The nanobody sits on a mixed surface of its target, a bacterial PqqD family protein. Part of that surface is helical, with nonpolar side chains set among acidic ones; the rest is a strand and the loop beside it, which offer backbone as well as side chains. Every structure here is a computed model, and each verdict on binding is a prediction drawn from those models, not a laboratory measurement.

Target, PqqD family protein: MTPTLNHRPVRATTVTTSMVGEEAVLLQPDHGQIKVLNDVGARVWQLADGTRTVRSIVAEICLEYEVEQERAEADTLAFIADLEAKSLLMLEPSAHPGEAASGDP

Starting nanobody: QVQLQESGGGLVQAGGSLRLSCAASGRSISGYGMGWFRQAPGKEREFVAAISADGRSTKYVDSVKGRFTISRDNSKNTVYLEMNSLKPEDTAVYYCGATEDPFTVPVSLSEYDYWGQGTQVTVSS

Predicted starting complex, target first:
Amino acid sequence: MTPTLNHRPVRATTVTTSMVGEEAVLLQPDHGQIKVLNDVGARVWQLADGTRTVRSIVAEICLEYEVEQERAEADTLAFIADLEAKSLLMLEPSAHPGEAASGDP
Amino acid sequence: QVQLQESGGGLVQAGGSLRLSCAASGRSISGYGMGWFRQAPGKEREFVAAISADGRSTKYVDSVKGRFTISRDNSKNTVYLEMNSLKPEDTAVYYCGATEDPFTVPVSLSEYDYWGQGTQVTVSS
């Protein structure tokens, strides 16, 4: 699936995360796969809790790091696409329009 | 499609130095995590070094820490492995690889989407 700025990424519950300084190591025990994330990747991973759109995550990344908006968007989308392709996270559709965005059944 | 070509291998005496280059073509590597692996005769391909797309995060296998340095020059679409204090145990074919994930430091073989053809490094005692 191709992620968009309106998707809400959510970490797969089967992934174990270990923080090493500002970096992260992700492990899927059933698959034996290890993925090492740099500091920005670890932060995006932590924000991917299903309550934030990719757009919101990019906004946080731009605030916390010296990164241009367009670069942050492109890199975050590419990263999320890689994680989704490896079943490390899932993409939920954007919330319905209006104030019922997050929390809708 | 990205195509990778290693160069800079050769024969060197123990204690010597070599610099490997990995030139990419077809696409810019600016959004790619990159790495070096090596394979000695009769052994499996093993991780040597990796670097994130922005060049800020690197990882090395313990046996090369302090001796090898991975770097990248996105304007030349090239990744380097500077190898110093070479030992006979470093003898192997060295492979360059790339992954399409900009925030990964790709330490595992399975993370790589593209590989070069390899360059031979031989360290004599």
């Amino acid at each position: 699936m191709t992620p968009t700025l309106n998707h809400r990424p959510v970490r797969a519950t089967t992934v174990t995360t270990s923080m090493v300084g500002e970096e992260a190591v992700l492990l899927q025990p059933d698959h034996g796969q290890i993925k090492v994330l740099n500091d920005v990747g670890a932060r995006v991973w932590q924000l991917a809790d299903g309550t934030r759109t990719v757009r919101s995550i990019v906004a946080e990344i731009c605030l916390e790091y010296e990164v241009e908006q367009e670069r942050a968007e492109a890199d975050t989308l590419a990263f999320i696409a890689d994680l989704e392709a490896k079943s490390l996270l899932m993409l939920e559709p954007s919330a319905h329009p209006g104030e019922a965005a997050s929390g809708d059944p | 499609q990205v195509q990778l070509q290693e160069s800079g291998g050769g024969l060197v005496q123990a204690g010597g130095s070599l610099r490997l280059s990995c030139a990419a073509s077809g696409r810019s590597i600016s959004g790619y995590g990159m790495g070096w692996f090596r394979q000695a005769p009769g052994k499996e391909r093993e991780f040597v070094a990796a670097i994130s797309a922005d060049g800020r995060s690197t990882k090395y296998v313990d046996s090369v820490k302090g001796r090898f340095t991975i770097s990248r020059d996105n304007s030349k679409n090239t990744v380097y492995l500077e190898m110093n204090s070479l030992k006979p145990e470093d003898t192997a074919v060295y492979y360059c690889g790339a992954t399409e994930d900009p925030f990964t430091v790709p330490v595992s073989l399975s993370e790589y989407d593209y590989w070069g053809q390899g360059t031979q490094v031989t360290v004599s005692s």

Residues are numbered sequentially along each chain, not by an antibody scheme. In the starting model, CDR2 of the binder handled charge: Arg56 formed a salt bridge with the target's Asp39, Lys59 formed one with Glu23, and Ser57 hydrogen-bonded to Glu23. CDR3 did most of the rest. Its Phe103 lay among Val40, Gly41, Asp75, Thr76 and Phe79 of the target, while the backbones of Phe103 and Val105 paired with those of Asn38 and Val36. Asp101 and Glu111 both formed salt bridges with Lys35, though Asp101 also sat near the acidic Asp82.

## G31N

Gly31, in CDR1 of the binder, had no steady contact with the target. The mutation gave this position a polar side chain, and it is predicted to improve binding, so the variant became the current lead. Asn31 hydrogen-bonded to the target's Arg71 and Asp75. Glycine has no side chain to offer, so the new polar contacts probably account for the gain.

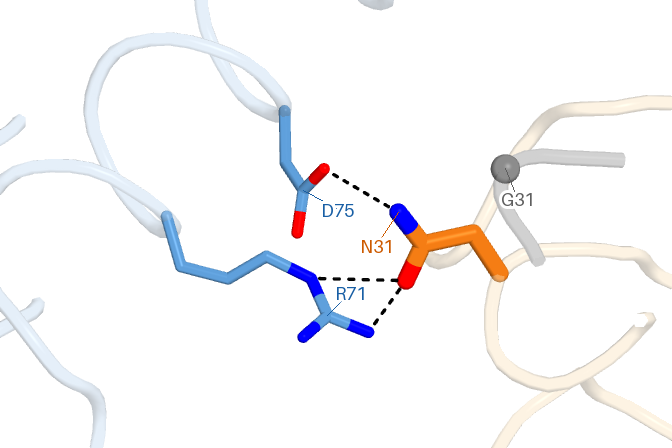
G31N, with the old residue in gray, the new one in orange and the target's Arg71 and Asp75 in blue. The close-ups each come from a single predicted structure, whose polar contacts are dashed; only those that persist from model to model count as bonds in the text.

## V107I

Val107, in CDR3, rested against the target's Val36. Isoleucine is slightly larger and just as nonpolar. Predicted binding was stronger, and this variant took over as the current lead. Ile107 kept the contact with Val36, and the likely benefit is a little more nonpolar surface there.

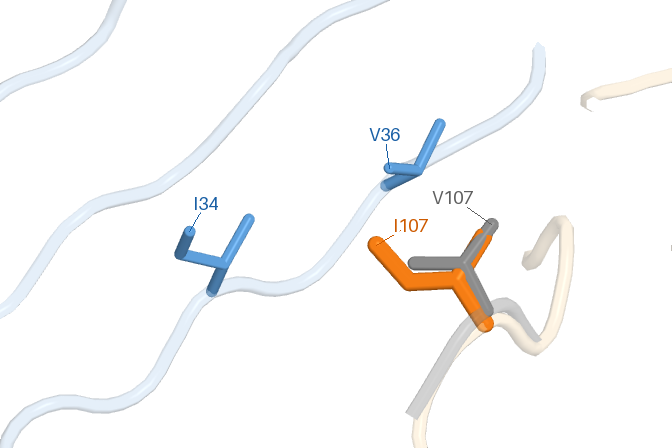
V107I beside the target's Ile34 and Val36.

## D54I

Asp54, in CDR2, sat near the target's Asp39, two negative charges close together. The mutation replaced that charge with a branched nonpolar side chain. It is predicted to be strongly deleterious, and the lead was unchanged. The model did not place Ile54 reliably, so its contacts cannot explain the loss; removing an apparent repulsion was evidently not enough.

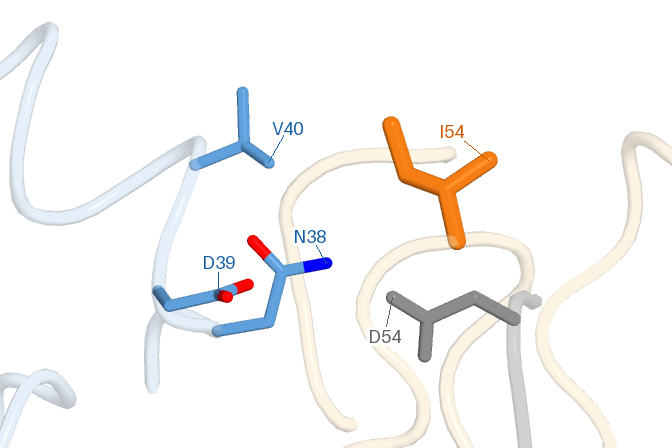
D54I near the target's Asn38, Asp39 and Val40.

## F103E + S108R

Both mutations fell in CDR3. Phe103 filled the patch formed by Val40, Gly41, Asp75, Thr76 and Phe79 and paired through its backbone with Asn38, while the side chain of Ser108 hydrogen-bonded to the backbone of Ile34. Predicted binding was far weaker, and the lead stayed in place. Neither new residue could be positioned with confidence. A negative charge suits a largely nonpolar patch poorly, especially near Asp75, but the pair does not show how much each mutation contributed.

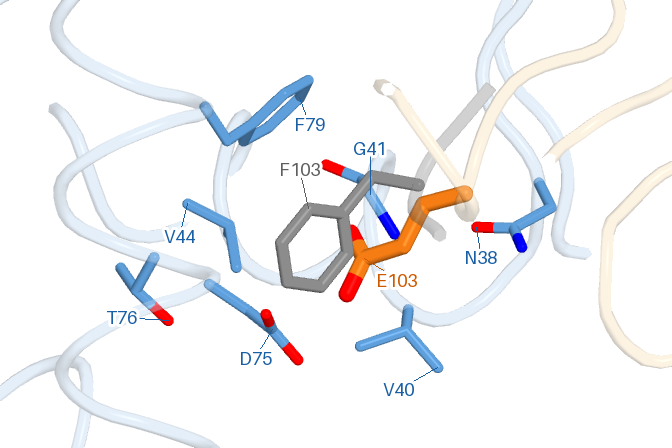
F103E laid onto the earlier design's pose, with the target's Asn38, Val40, Gly41, Val44, Asp75, Thr76 and Phe79.

## N31Q + R56Q

In the current lead, Asn31 made only light contact with Arg71 and Asp75, and Arg56 held its salt bridge with Asp39. Together the two mutations are predicted to impair binding severely, so the lead did not change. Gln31 touched the same two residues just as lightly, whereas Gln56 had no steady partner. Glutamine carries no charge, so the lost salt bridge is the likelier culprit, though the mutations were not tested apart. New contacts from Asp101 to Phe79 and from Val105 to Asn38 did not compensate.

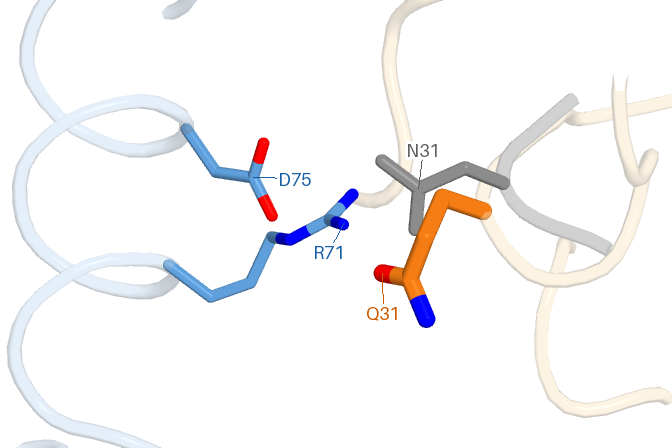
N31Q beside the target's Arg71 and Asp75.

## T104L + I107T

Thr104, in CDR3, brushed Lys35, Val36, Leu37, Asn38 and Phe79, while Ile107 lay against Val36. This variant made position 104 nonpolar and position 107 more polar. Predicted binding was weaker, and the lead was kept. Leu104 settled against Lys35, Val105 reached Asn38, and Thr107 made only slight contact with Val36. Less nonpolar contact at 107 may have contributed, but the two effects cannot be separated.

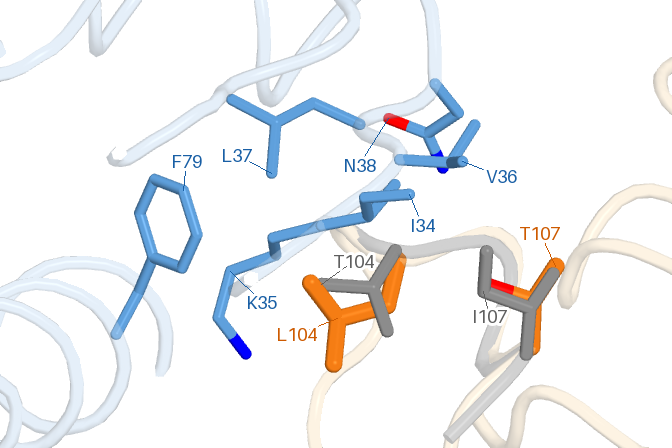
T104L and I107T near the target's Ile34, Lys35, Val36, Leu37, Asn38 and Phe79.

## D101N

In the current lead, Asp101 of CDR3 sat close to the target's Asp82, acid against acid. Asparagine removes the charge but stays polar and nearly the same size. The mutation is predicted to be highly deleterious, and the lead stood. Yet Asn101 hydrogen-bonded to Asp82 and touched Phe79, Ser30 gained a backbone hydrogen bond to Arg71, and Phe103 reached Val44. On contacts alone the variant looks better, so they do not explain the result.

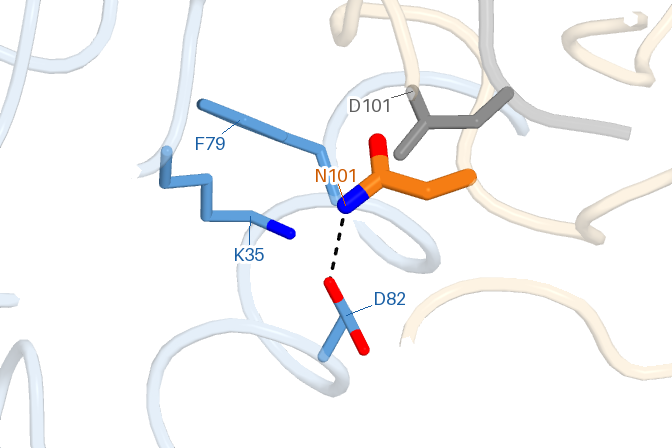
D101N near the target's Lys35, Phe79 and Asp82.

## R56Y + F103L

Arg56 of CDR2 still paired with Asp39, and Phe103 of CDR3 still occupied its patch. The variant exchanged a charged side chain for an aromatic one, and an aromatic one for a smaller nonpolar one. Binding is predicted to suffer badly, leaving the lead as it was. Tyr56 found no steady partner. Leu103 kept the backbone pairing with Asn38 and touched Val40, Gly41 and Phe79, but not Asp75 or Thr76. Lost charge pairing and a smaller side chain could both matter; the variant cannot apportion the blame.

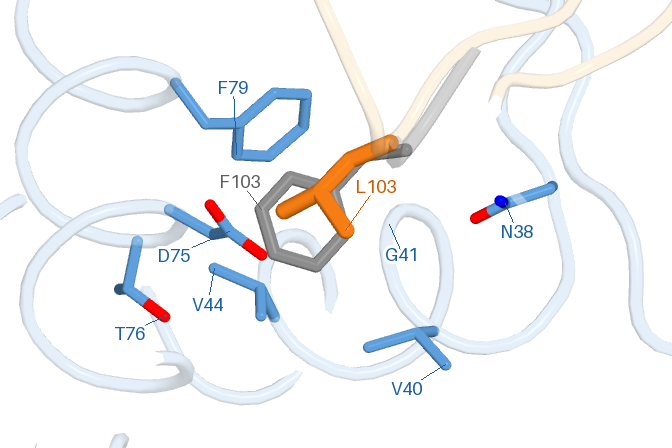
F103L among the target's Asn38, Val40, Gly41, Val44, Asp75, Thr76 and Phe79.

## P102Q

Pro102, in CDR3, lay against the target's Asp75, and its backbone hydrogen-bonded to Asn38. Glutamine is longer and polar. Predicted binding was much weaker, so the lead held. Gln102 nevertheless kept both contacts, which leaves the loss unexplained by the interface.

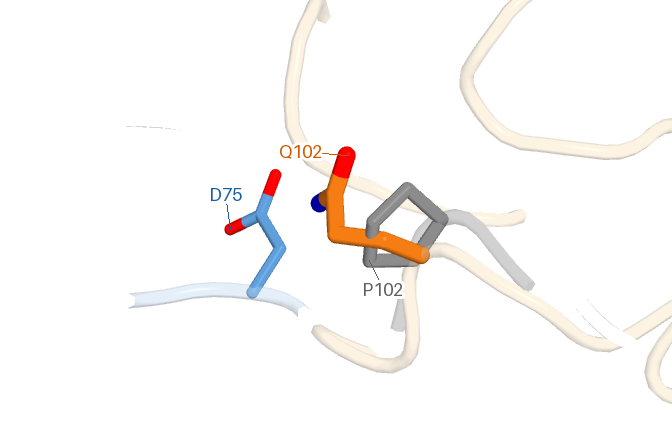
P102Q beside the target's Asp75.

## P102V

The same proline, with the same contacts to Asp75 and Asn38, was next replaced by valine, which is nonpolar. This mutation too is predicted to be strongly deleterious, and it was not carried forward. Val102 also retained both contacts. Since a polar and a nonpolar replacement fared alike, polarity alone does not seem to be the issue.

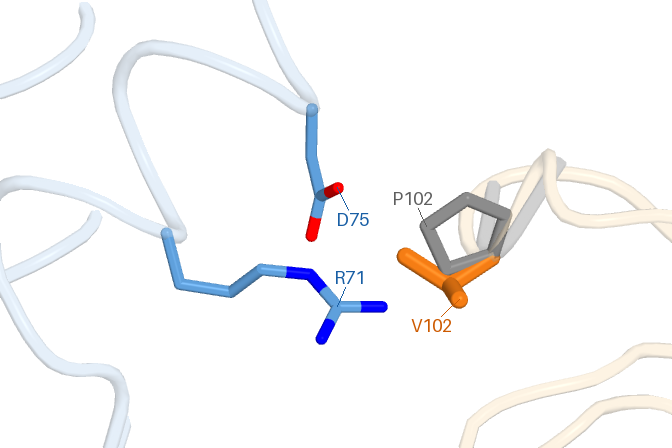
P102V near the target's Arg71 and Asp75.

## D54L

Asp54 of CDR2 remained near Asp39, with its like charge. Leucine offered a nonpolar side chain of a different shape from isoleucine. Binding is predicted to be greatly impaired, and the lead survived. Leu54 only grazed Val40, although Ser52 now met Asn38. The slight contact suggests that a nonpolar side chain finds little to hold here, but the size of the loss remains unexplained.

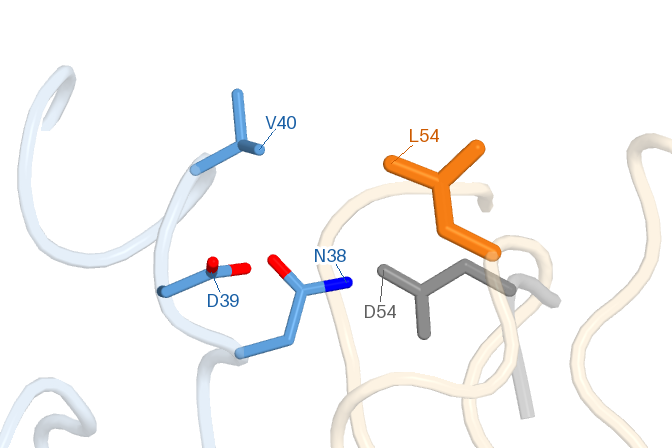
D54L near the target's Asn38, Asp39 and Val40.

## D101I

Asp101 was still facing Asp82. Isoleucine removes the charge, as asparagine did, but is nonpolar. The mutation is predicted to be beneficial, and the variant became the current lead. Ile101 lay against Asp82, while neighboring Pro102 gave up its backbone hydrogen bond to Asn38 and met Ala78 and Phe79. Relief from repulsion may have helped, but since D101N shared it, the nonpolar character of isoleucine probably matters too.

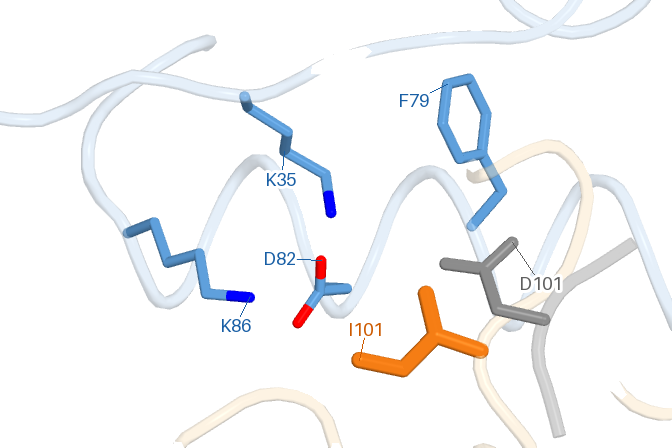
D101I near the target's Lys35, Phe79, Asp82 and Lys86.

## I107F

Ile107 of CDR3 lay against Val36. Phenylalanine is also nonpolar, but larger and aromatic. Predicted binding was far weaker, and the lead was retained. Phe107 touched Ile34, Lys35 and Val36, and Thr104 gained contact with Phe79. More contact did not mean a better prediction; the ring may simply be too bulky for this position.

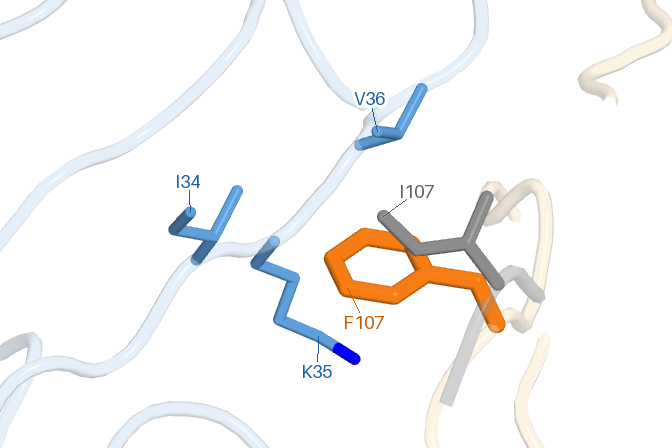
I107F near the target's Ile34, Lys35 and Val36.

## S52D + T104V

Ser52, in CDR2, made slight contact with Asn38, and Thr104, in CDR3, hydrogen-bonded to Lys35. One mutation introduced a negative charge, the other a nonpolar side chain. The pair is predicted to improve binding, and it became the current lead. Asp52 hydrogen-bonded to Asn38 and rested against it, Val104 lay against Phe79, and Asp54 was no longer close to Asp39. Polar matched with polar and nonpolar with nonpolar is a plausible reason, though the credit is shared.

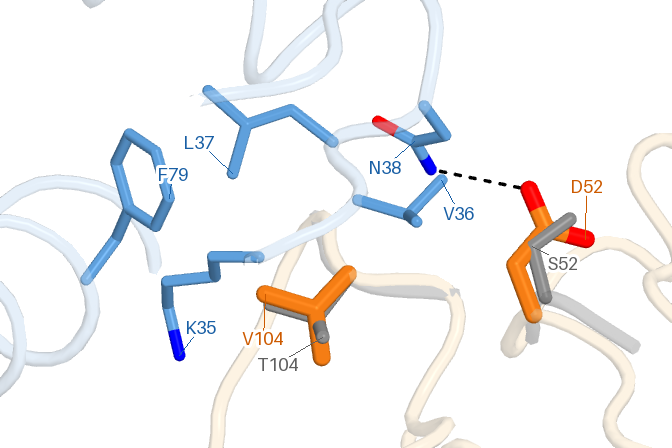
S52D and T104V near the target's Lys35, Val36, Leu37, Asn38 and Phe79.

## N31W

Asn31 of CDR1 now hydrogen-bonded to Arg71 alone. Tryptophan is much larger and aromatic. The mutation is predicted to be neutral, so the lead did not change hands. Trp31 lay against Arg71, and this contact may roughly have offset the lost hydrogen bond.

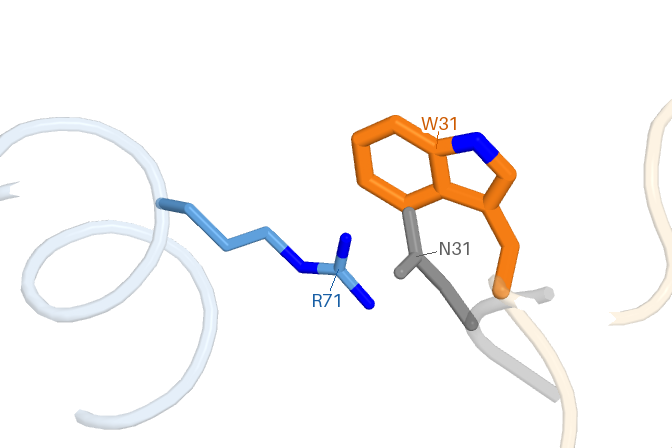
N31W beside the target's Arg71.

## S57W + P102F

Ser57 of CDR2 hydrogen-bonded to Glu23, and Pro102 of CDR3 touched Asp75, Ala78 and Phe79. Both gave way to large aromatic residues. The variant is predicted to bind much more weakly, and the lead persisted. Trp57 turned to Asn38, Phe102 kept only Asp75, and Phe103 reached Val44. The lost contacts with Glu23, Ala78 and Phe79 fit the result, without showing which mutation did more harm.

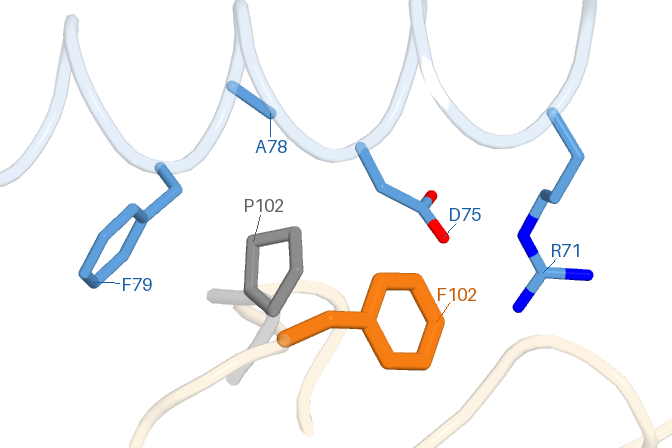
P102F near the target's Arg71, Asp75, Ala78 and Phe79.

## D52E

Asp52 of CDR2 hydrogen-bonded to Asn38 and rested against it. Glutamate keeps the charge on a longer side chain. The mutation is predicted to be severely deleterious, and the lead stayed. Glu52 preserved both contacts with Asn38 but came close to Glu23, and Lys59 lost its contact with Val36. Repulsion between the two acids is the likely reason.

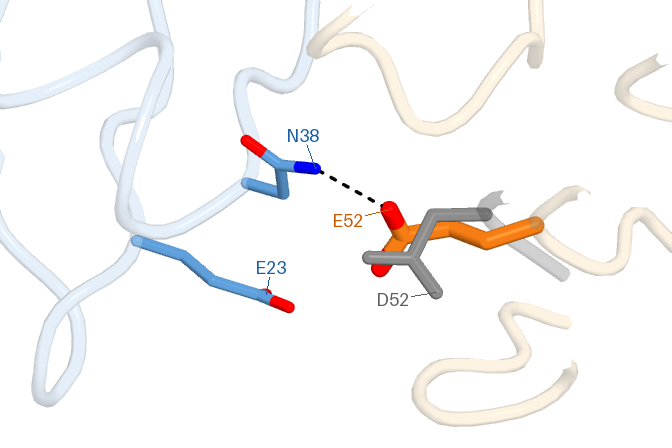
D52E near the target's Glu23 and Asn38.

## What this target wants from a binder

The best design overall was the variant that introduced S52D + T104V, which also carried G31N, V107I and D101I. Its predicted binding is far stronger than that of the starting nanobody.

Final nanobody: QVQLQESGGGLVQAGGSLRLSCAASGRSISNYGMGWFRQAPGKEREFVAAIDADGRSTKYVDSVKGRFTISRDNSKNTVYLEMNSLKPEDTAVYYCGATEIPFVVPISLSEYDYWGQGTQVTVSS

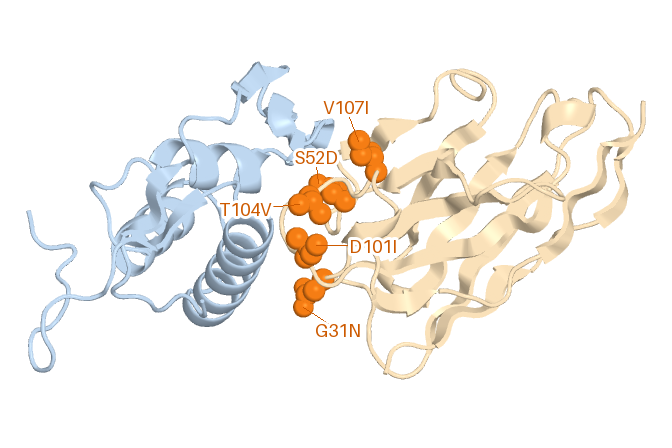
The whole final complex, with the target in pale blue, the binder in pale orange and the side chains that differ from the start as orange spheres.

The predictions favor a CDR3 that presents nonpolar side chains to the target and pairs its backbone with the strand and loop at Val36 and Asn38. Position 103 appears to want phenylalanine, though both replacements were tested alongside other mutations. Position 107 favors isoleucine: valine was predicted to be weaker and phenylalanine much weaker, while threonine lost only as part of a pair. At 101, facing Asp82, isoleucine is favored over aspartate and asparagine. Proline is best kept at 102, even though the contacts do not say why. Valine at 104 belongs to the best design, but its own contribution is unproven.

In CDR2, the predictions favor positive charge opposite the target's acids. Arg56 faces Asp39, and both variants that lost it fared badly, each with a second mutation; Lys59 faces Glu23 and was never changed. Aspartate at 52 suits Asn38, while glutamate reaches too near Glu23. Asp54 is best left alone, since neither isoleucine nor leucine was tolerated. In CDR1, position 31 is more forgiving: asparagine improved on glycine, and tryptophan matched it.

What to avoid, by these predictions, is extra negative charge near Glu23, an aromatic ring at 107, and the assumption that a variant with more contacts will also have stronger predicted binding.